# Side-chain requirements of a minibinder against arginine N-succinyltransferase

The target is arginine N-succinyltransferase from Moraxellaceae, possibly represented here by a single domain.

Target sequence: MMIVRHAAHRDLDDIYRLAQRAGESGIGLTSLPQNKEILAERITRTTNTLAGLAEKEDASYLFVLEDTTAQKIVGVSAIEVAVGLREPFYNFRIAKQVHASKALDVYKTLDTLYLSNDHTGCSELCTLFLDPEYRVNQNGKFLSKVRFLFIAAFRRYFEERLIAEMRGFSDANGFSPFWDALGNHFFNMDFAAADYLSGVGQKAFIAELMPRFPLYVDLLPNEARAVIAEVHPQTKPAAKVLMSEGLKYQGYVDIFDAGPTLEANTADLRAVKESRLLKVNIAEQIERAEVQYLVANDEYQDYCVLLINNKLQDNNNLLMTAEQAQALNVAEGDEVRVLALEKMENH

The site combines helices, a largely hydrophobic loop and neighbouring strands. An 87-residue minibinder meets it with its first and third helices.

Starting binder sequence: MTIYELEKKIFPLALALQLSLQYGRGEEAEEEMDEDLAEMEELMDELEAVAARVDDPKEREDAEKQLEAARIFREDFDAMRAARRAQ

Computed backbone of the complex, before any changes:
């Protein structure tokens, strides 16, 4: 049975193995480094957050996808409660500038890149990785969308704005045209010192070296212009999942690879509008639905989610097997939060 | 030089000019700006000439976008520099 739950310290070795798998696939997640000490601290942040011991600036939820039959962790996803409150959170805002003169018969519109802290204090979806061997049975959507269901259930712990940073375009060799045109230039001026500072905190230091004045987009070489707000080919499916849940591109891009930032108001998320509390009825035989459902207990600290295809009994009741109810630690008559995995069209 | 190589040389000069205008002071900074402006204008002239010779309309259009932005940048730069000198 596949479940999603909060990461615990017992999961450390499996999460470390996932970090190694992510590095081998060339994805290179800065938020899932191949370092047990950093991963253990990430898990501690989650346990402290759930215990009410974390400050807002440090609050984080790390989730794991567990195969309970194999007794191993096969995926991770996360939510940061509020970014940019310990170290500045930078991206570029794309803004229009108009140059007009009736006397000279000139009317021109130019886009600018403006270094921005506009997402300071936003909640952030991050750290999504699924073991390649488990990229079946909708496990990717399950692992990703549980975060929205968690926000819907415990909305008071999250900010009004939610973002996700999508990895920007690079070619099959890892070449980023945007980095080559812009970032490479700045670090060439002070390159040797900046080059040693790679990493999460070192990434923030690199952003501090960027110019704080607007840049005309059209001054960039064409190859760099062409990839602004372009999602990496391997990340396109993940971006579609987020957009199906209510996130949109709003004109912000990453300072290194120009990858788009997707954002939404948390009140406007599909999970907030459409998830429902249903009562559990335990049964031995259950008719299968064509639609799959995310089903969660409503426990903050002991949160657990299943992906099931059980047919709904009615608008107020969900039939579950004893095994499914036991996995959620719920009994007959308990409430569970239910959300269809996919947005229902014209229904 | 190719259009790509010219575009990659023009952008850093515009960036250097902007930094000089924001942070540079004194005669040395003014001389550096004059040198960078002269180099940028030479590269823009070459880019315009090369773009006129290429057969691909898309490649020509892309070069013309940078040239237009560079001219607007130069107008803005000259105006801000003039305002700074008047102080």
């Amino acid at each position: 049975m596949m479940i999603v739950r909060h990461a615990a310290h017992r999961d450390l070795d499996d999460i470390y193995r996932l970090a190694q798998r992510a590095g081998e696939s060339g994805i290179g997640l800065t938020s899932l480094p191949q370092n047990k000490e950093i991963l253990a601290e990430r898990i501690t942040r989650t346990t402290n957050t759930l215990a009410g011991l974390a400050e807002k600036e440090d609050a984080s939820y790390l989730f794991v996808l567990e195969d309970t039959t194999a007794q191993k962790i096969v995926g991770v996803s996360a939510i940061e409660v509020a970014v940019g409150l310990r170290e500045p959170f930078y991206n570029f805002r794309i803004a229009k500038q108009v140059h007009a003169s009736k006397a000279l018969d000139v009317y021109k519109t130019l886009d600018t890149l403006y270094l921005s802290n506009d997402h300071t204090g936003c909640s952030e979806l991050c750290t999504l990785f699924l073991d390649p061997e488990y990229r079946v049975n909708q496990n990717g959507k399950f692992l990703s969308k549980v975060r929205f269901l968690f926000i819907a259930a415990f909305r008071r712990y999250f900010e009004e704005r939610l973002i996700a940073e999508m990895r920007g375009f690079s070619d099959a060799n890892g070449f980023s045209p945007f980095w080559d045109a812009l970032g490479n230039h700045f670090f060439n001026m002070d390159f040797a010192a900046a080059d040693y500072l790679s990493g999460v905190g070192q990434k923030a230091f690199i952003a501090e070296l960027m110019p704080r004045f607007p840049l005309y987009v059209d001054l960039l070489p064409n190859e760099a212009r062409a990839v602004i707000a372009e999602v990496h080919p391997q990340t396109k499916p993940a971006a579609k999942v987020l957009m199906s849940e209510g996130l949109k591109y709003q004109g912000y891009v990453d300072i290194f690879d120009a990858g788009p930032t997707l954002e939404a108001n948390t009140a406007d998320l599909r999970a907030v509008k459409e998830s429902r509390l249903l009562k559990v009825n335990i049964a031995e035989q259950i008719e299968r639905a064509e639609v799959q459902y995310l089903v969660a207990n409503d426990e903050y600290q002991d949160y657990c989610v299943l992906l099931i295809n059980n047919k709904l009994q009615d608008n107020n009741n969900l039939l579950m097997t004893a095994e499914q109810a036991q996995a959620l630690n719920v009994a007959e008559g308990d409430e569970v939060r239910v959300l269809a995995l996919e947005k229902m069209e014209n229904h | 030089m190719t259009i790509y190589e010219l575009e990659k040389k023009i952008f850093p000069l515009a960036l250097a000019l902007q930094l000089s205008l924001q942070y540079g002071r004194g005669e040395e900074a003014e001389e550096e700006m004059d040198e960078d402006l002269a180099e940028m204008e030479e590269l823009m002239d070459e880019l315009e000439a090369v773009a006129a010779r290429v057969d691909d309309p898309k490649e020509r259009e892309d070069a013309e976008k940078q040239l237009e932005a560079a001219r607007i940048f130069r107008e803005d730069f000259d105006a801000m520099r003039a305002a700074r000198r008047a102080q």

Binder helix 1 runs past target His185, Phe186, Phe213 and Pro221, while helix 3 faces target His99, Lys108, Leu110, Tyr216 and Leu219. Every residue numbered above 87 belongs to the target.

All structures and binding effects described here are computed and await experimental confirmation. Each trial mutates the reference, meaning the best design so far, and is compared with it.

## 1. Glu7Gly and Gln18Glu

Glu7Gly and Gln18Glu, both in helix 1, are predicted to impair binding severely. Glycine loses the hydrogen bond from Glu7 to the backbone of target Asn222 and most of the packing against Pro221. Glu18 stays against target Phe213 but no longer bonds to the Pro214 backbone, plausibly because a carboxylate cannot donate a hydrogen bond as an amide can. The starting design remains the reference.

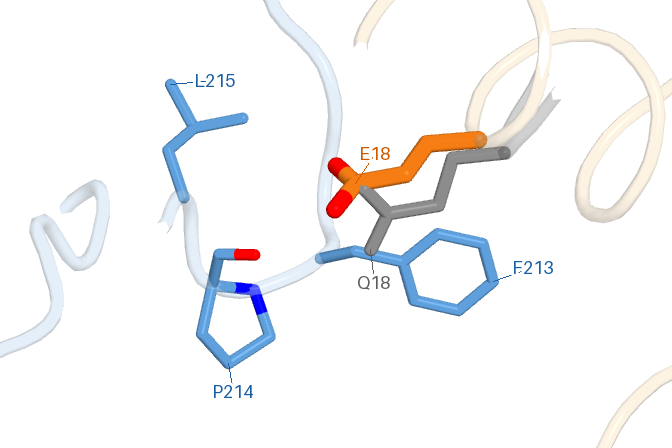
Gln18Glu beside target Phe213, Pro214 and Leu215, with the old side chain gray, the new one orange and target residues blue. The close-ups each come from a single predicted structure, whose polar contacts are dashed; only those that persist from model to model count as bonds in the text.

## 2. Glu7Met and Pro12Asn

Predicted binding is essentially unchanged by Glu7Met with Pro12Asn. Met7 also lacks the hydrogen bond to target Asn222, but lies against Pro221 and Asn222, so packing may compensate. Further along helix 1, Asn12 only grazes target His185, on which proline rests. Neither mutation is carried forward.

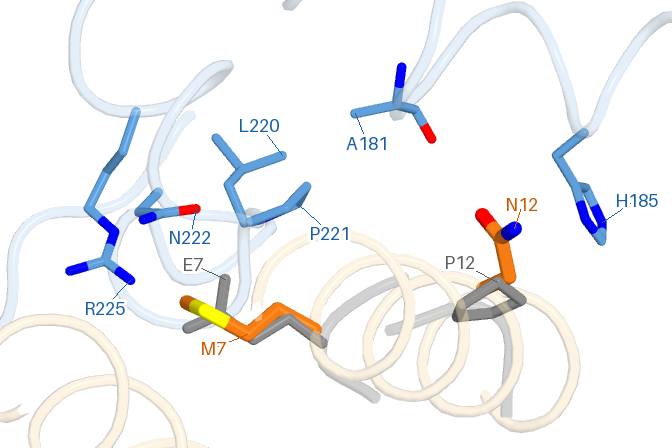
Glu7Met and Pro12Asn with target His185, Pro221 and Asn222.

## 3. Tyr4Trp and Glu7His

Together, Tyr4Trp and Glu7His are predicted to impair binding. Near the start of helix 1, Trp4 exchanges packing on target Glu223 for a hydrogen bond. His7 scarcely reaches Pro221 or Asn222, supplying neither glutamate's hydrogen bond nor methionine's packing, which may contribute to the decline. The reference stands.

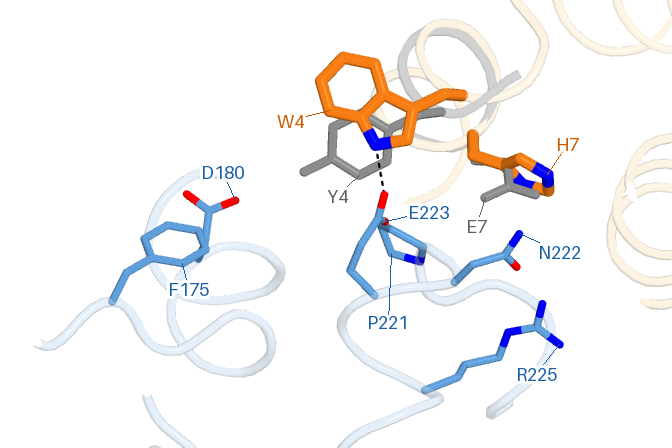
Tyr4Trp and Glu7His near target Pro221, Asn222 and Glu223.

## 4. Ala69Asn and Ile72Arg

In helix 3, Ala69Asn and Ile72Arg are predicted to impair binding greatly and are discarded. In the reference, Ala69 fits against target Asp218 and Leu219, and Ile72 against His99, Leu110 and Tyr216. The variant cannot be placed reliably, so its contacts are unknown. Larger polar groups may crowd this surface, and arginine may be repelled by target Lys108.

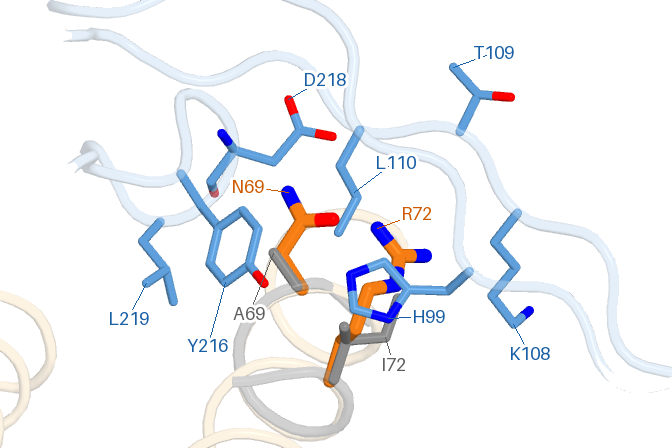
Ala69Asn and Ile72Arg, overlaid on the reference pose, with target His99, Lys108, Tyr216 and Leu219.

## 5. Leu15Lys and Ala69Val

Leu15Lys with Ala69Val is predicted to impair binding sharply, leaving the reference in place. Here too the binding geometry is uncertain. Lysine would put a charge where Leu15 of helix 1 meets target Phe186, and valine may be too bulky for alanine's space, but these possibilities cannot be separated.

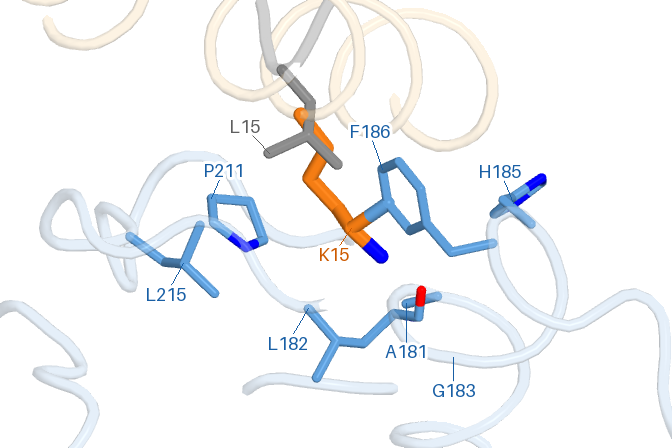
Leu15Lys among target Leu182, His185 and Phe186.

## 6. Ala14Val and Phe73Trp

The pair Ala14Val and Phe73Trp leaves predicted binding about level and is not adopted. Val14 in helix 1 makes fuller contact with target Leu219, while Trp73 in helix 3 preserves packing against Tyr216 and Leu219. Any benefit may be offset as binder Gln18 loses its hydrogen bond to Pro214 and Gln22 leaves Phe213.

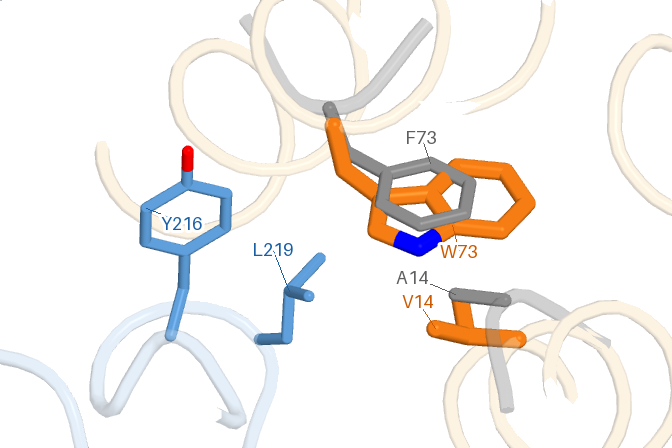
Ala14Val and Phe73Trp beside target Tyr216 and Leu219.

## 7. Gln66Trp and Ile72Pro

Gln66Trp and Ile72Pro are predicted to impair binding heavily, and both are dropped. Trp66 retains glutamine's hydrogen bond to the target Leu219 backbone and also bonds to that of Asp218, but binder Asp62 loses its bonds to Asn222 and Arg225. Pro72 gives up contact with target Tyr216 and, lacking a backbone NH, probably distorts helix 3.

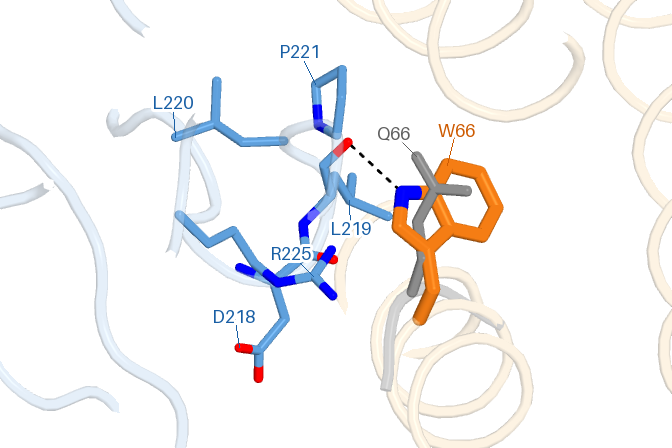
Gln66Trp with target Asp218, Leu219 and Arg225.

## 8. Lys8Glu and Phe73Met

Combining Lys8Glu with Phe73Met is predicted to impair binding. The charge reversal in helix 1 replaces a salt bridge to target Asp180 with a likely repulsion. Met73 keeps phenylalanine's partners, Tyr216 and Leu219, although a flexible chain may cover them less well than a ring. The reference is retained.

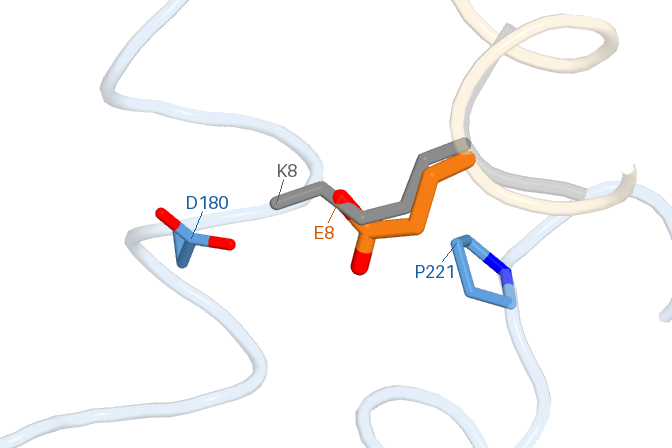
Lys8Glu near target Asp180 and Pro221.

## 9. Gln18Ser and Gln66Trp

A large impairment of binding is predicted for Gln18Ser with Gln66Trp, so neither is kept. The short serine touches target Phe213 but misses the Pro214 backbone. Trp66 bonds to the backbone of target Leu219 and Leu220, yet binder Asp62 again parts from Asn222 and Arg225, suggesting that bulk here disturbs the preceding helical turn.

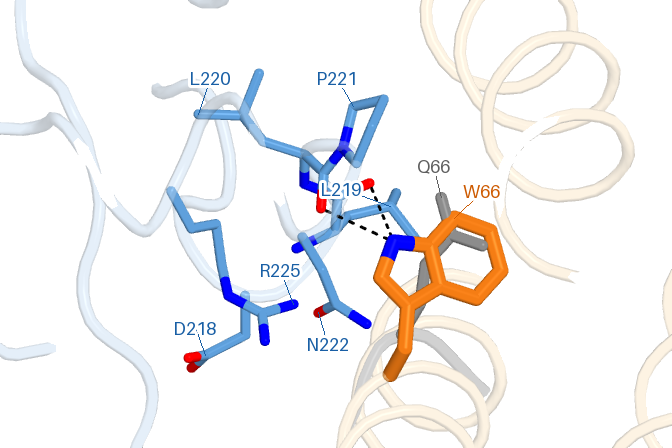
Gln66Trp beside target Leu219, Leu220, Asn222 and Arg225.

## 10. Pro12Gln and Gln66Lys

Pro12Gln and Gln66Lys are predicted to impair binding. Gln12 keeps little of proline's contact with target His185. Lys66 moves its hydrogen bonding from the Leu219 backbone to those of Asp218 and Leu220, and brings a positive charge close to target Arg225, probably unfavourably. Binder Asp62 also loses Asn222. The starting design is still the reference.

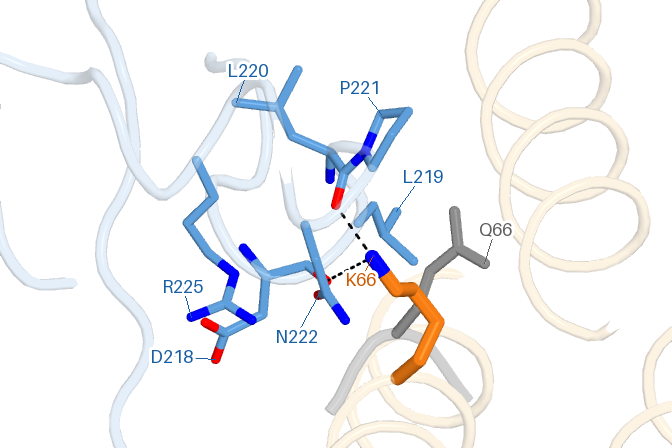
Gln66Lys with target Asp218, Leu220 and Arg225.

## 11. Gln18Met and Ile72Phe

Gln18Met and Ile72Phe are predicted to improve binding, and the variant becomes the reference. Met18 trades the hydrogen bond to target Pro214 for packing against Leu215 while keeping Phe213. Phe72 holds isoleucine's contacts with target His99, Leu110 and Tyr216 and extends to Lys108. Broader nonpolar coverage is a plausible cause, though neither mutation is tested alone.

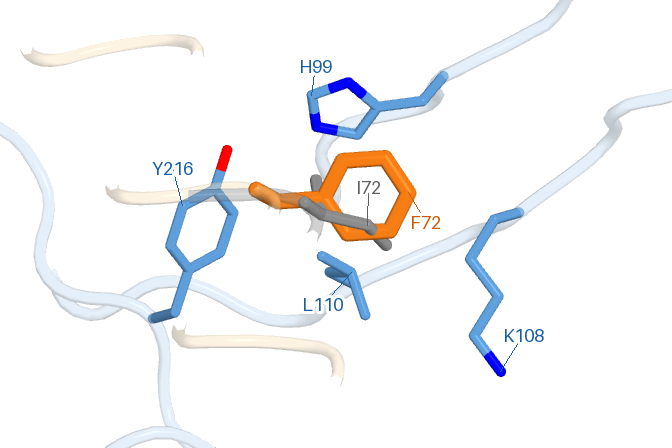
Ile72Phe among target His99, Lys108, Leu110 and Tyr216.

## 12. Ala16Asn and Leu19Trp

In helix 1, Ala16Asn with Leu19Trp is predicted to improve binding, and both enter the reference. Where alanine has no stable partner, Asn16 forms a hydrogen bond to target His185, although binder Pro12 loses its contact there. Leu19 touches target Phe186 and Pro211, whereas Trp19 rests on Phe186 in this model. The polar bond, the aromatic pairing or both may be responsible.

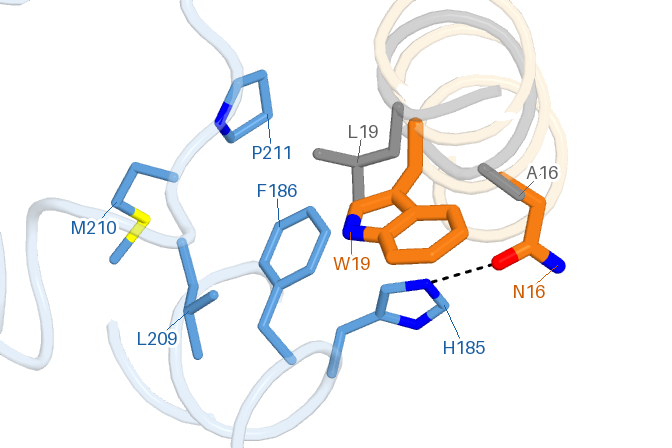
Ala16Asn and Leu19Trp near target His185, Phe186 and Pro211.

## 13. Glu68Asp and Met80Trp

The helix 3 mutations Glu68Asp and Met80Trp are predicted to improve binding and are carried forward. The shorter Asp68 preserves the salt bridge to target Lys108. Met80 makes no lasting contact, but the broad ring of Trp80 reaches target Phe213 and Pro214. The pair's benefit apparently outweighs the loss of binder Lys8's salt bridge to Asp180 and Asp62's hydrogen bond to Asn222.

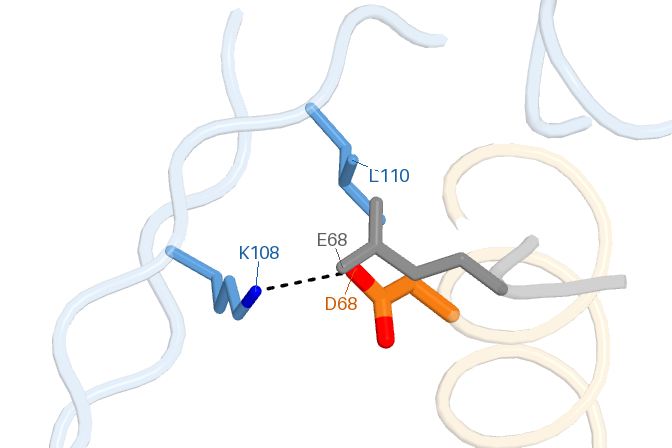
Glu68Asp beside target Lys108 and Leu110.

## 14. Lys65Tyr and Phe72Leu

Lys65Tyr and Phe72Leu, both in helix 3, are predicted to impair binding strongly. Lys65 only brushes target Asp218, whereas tyrosine hydrogen-bonds to it and also meets Arg225. Leu72 keeps the strand contacts but loses target Tyr216, as proline does. That loss may matter, but with contacts also gained, the size of the decline is not clearly explained. The reference is unchanged.

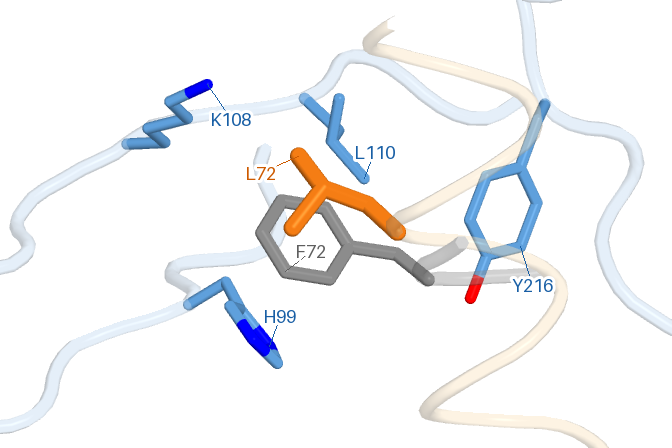
Phe72Leu with target His99, Lys108, Leu110 and Tyr216.

## 15. Glu7Gln and Trp80Gln

Introducing Glu7Gln and Trp80Gln is predicted to impair binding greatly, and both are set aside. In the current reference, Glu7 bonds to the target Asn222 backbone and forms a salt bridge with Arg225. Neutral Gln7 retains only the packing on Pro221. Gln80 leaves target Pro214 and hardly meets Phe213. Either change could account for much of the effect.

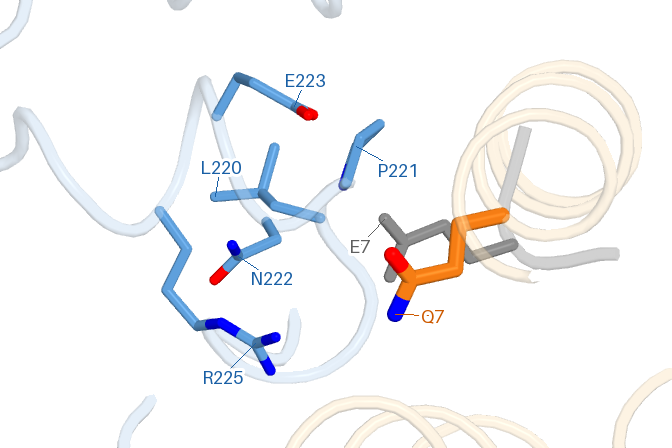
Glu7Gln near target Pro221, Asn222 and Arg225.

## The resulting design and the target's preferences

The best design is that of trial 13, which is predicted to bind far better than the start. It carries Ala16Asn, Gln18Met, Leu19Trp, Glu68Asp, Ile72Phe and Met80Trp.

Final binder sequence: MTIYELEKKIFPLALNLMWSLQYGRGEEAEEEMDEDLAEMEELMDELEAVAARVDDPKEREDAEKQLDAARFFREDFDAWRAARRAQ

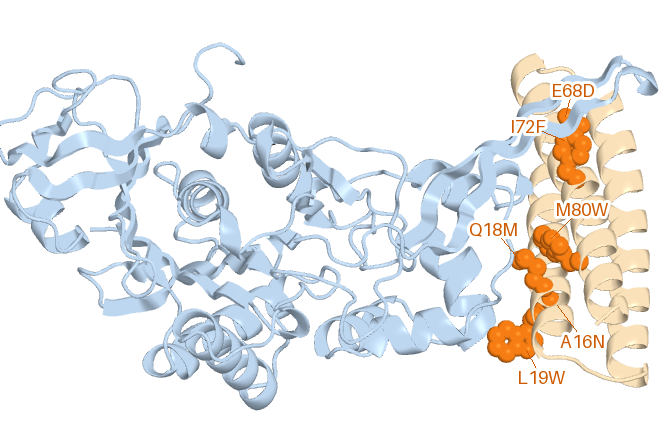
The final complex, with the target pale blue, the binder pale orange and side chains that differ from the start as orange spheres.

The predictions favour a broad hydrophobic face, although paired mutations make each positional preference an inference. On binder helix 1, Phe11 covers target Leu219 to Pro221, Leu15 and Trp19 meet Phe186, and Met18 lies against Phe213. On helix 3, they favour a small residue at 69 and aromatic ones at 72, 73 and 80. Phe72 spans the target's strands and Tyr216, position 73 covers Tyr216 and Leu219, and Trp80 rests on Phe213 and Pro214.

Around this face, the favoured polar groups are binder Glu7 near target Asn222 and Arg225, Asn16 at His185, an acid at 68 opposite Lys108, and Asp76 at Tyr216. The predictions disfavour variants that strip contacts from positions 7 or 80, put an acid at 8 or 18, shorten 18 to serine, charge 15, enlarge 66 or 69, or separate 72 from target Tyr216.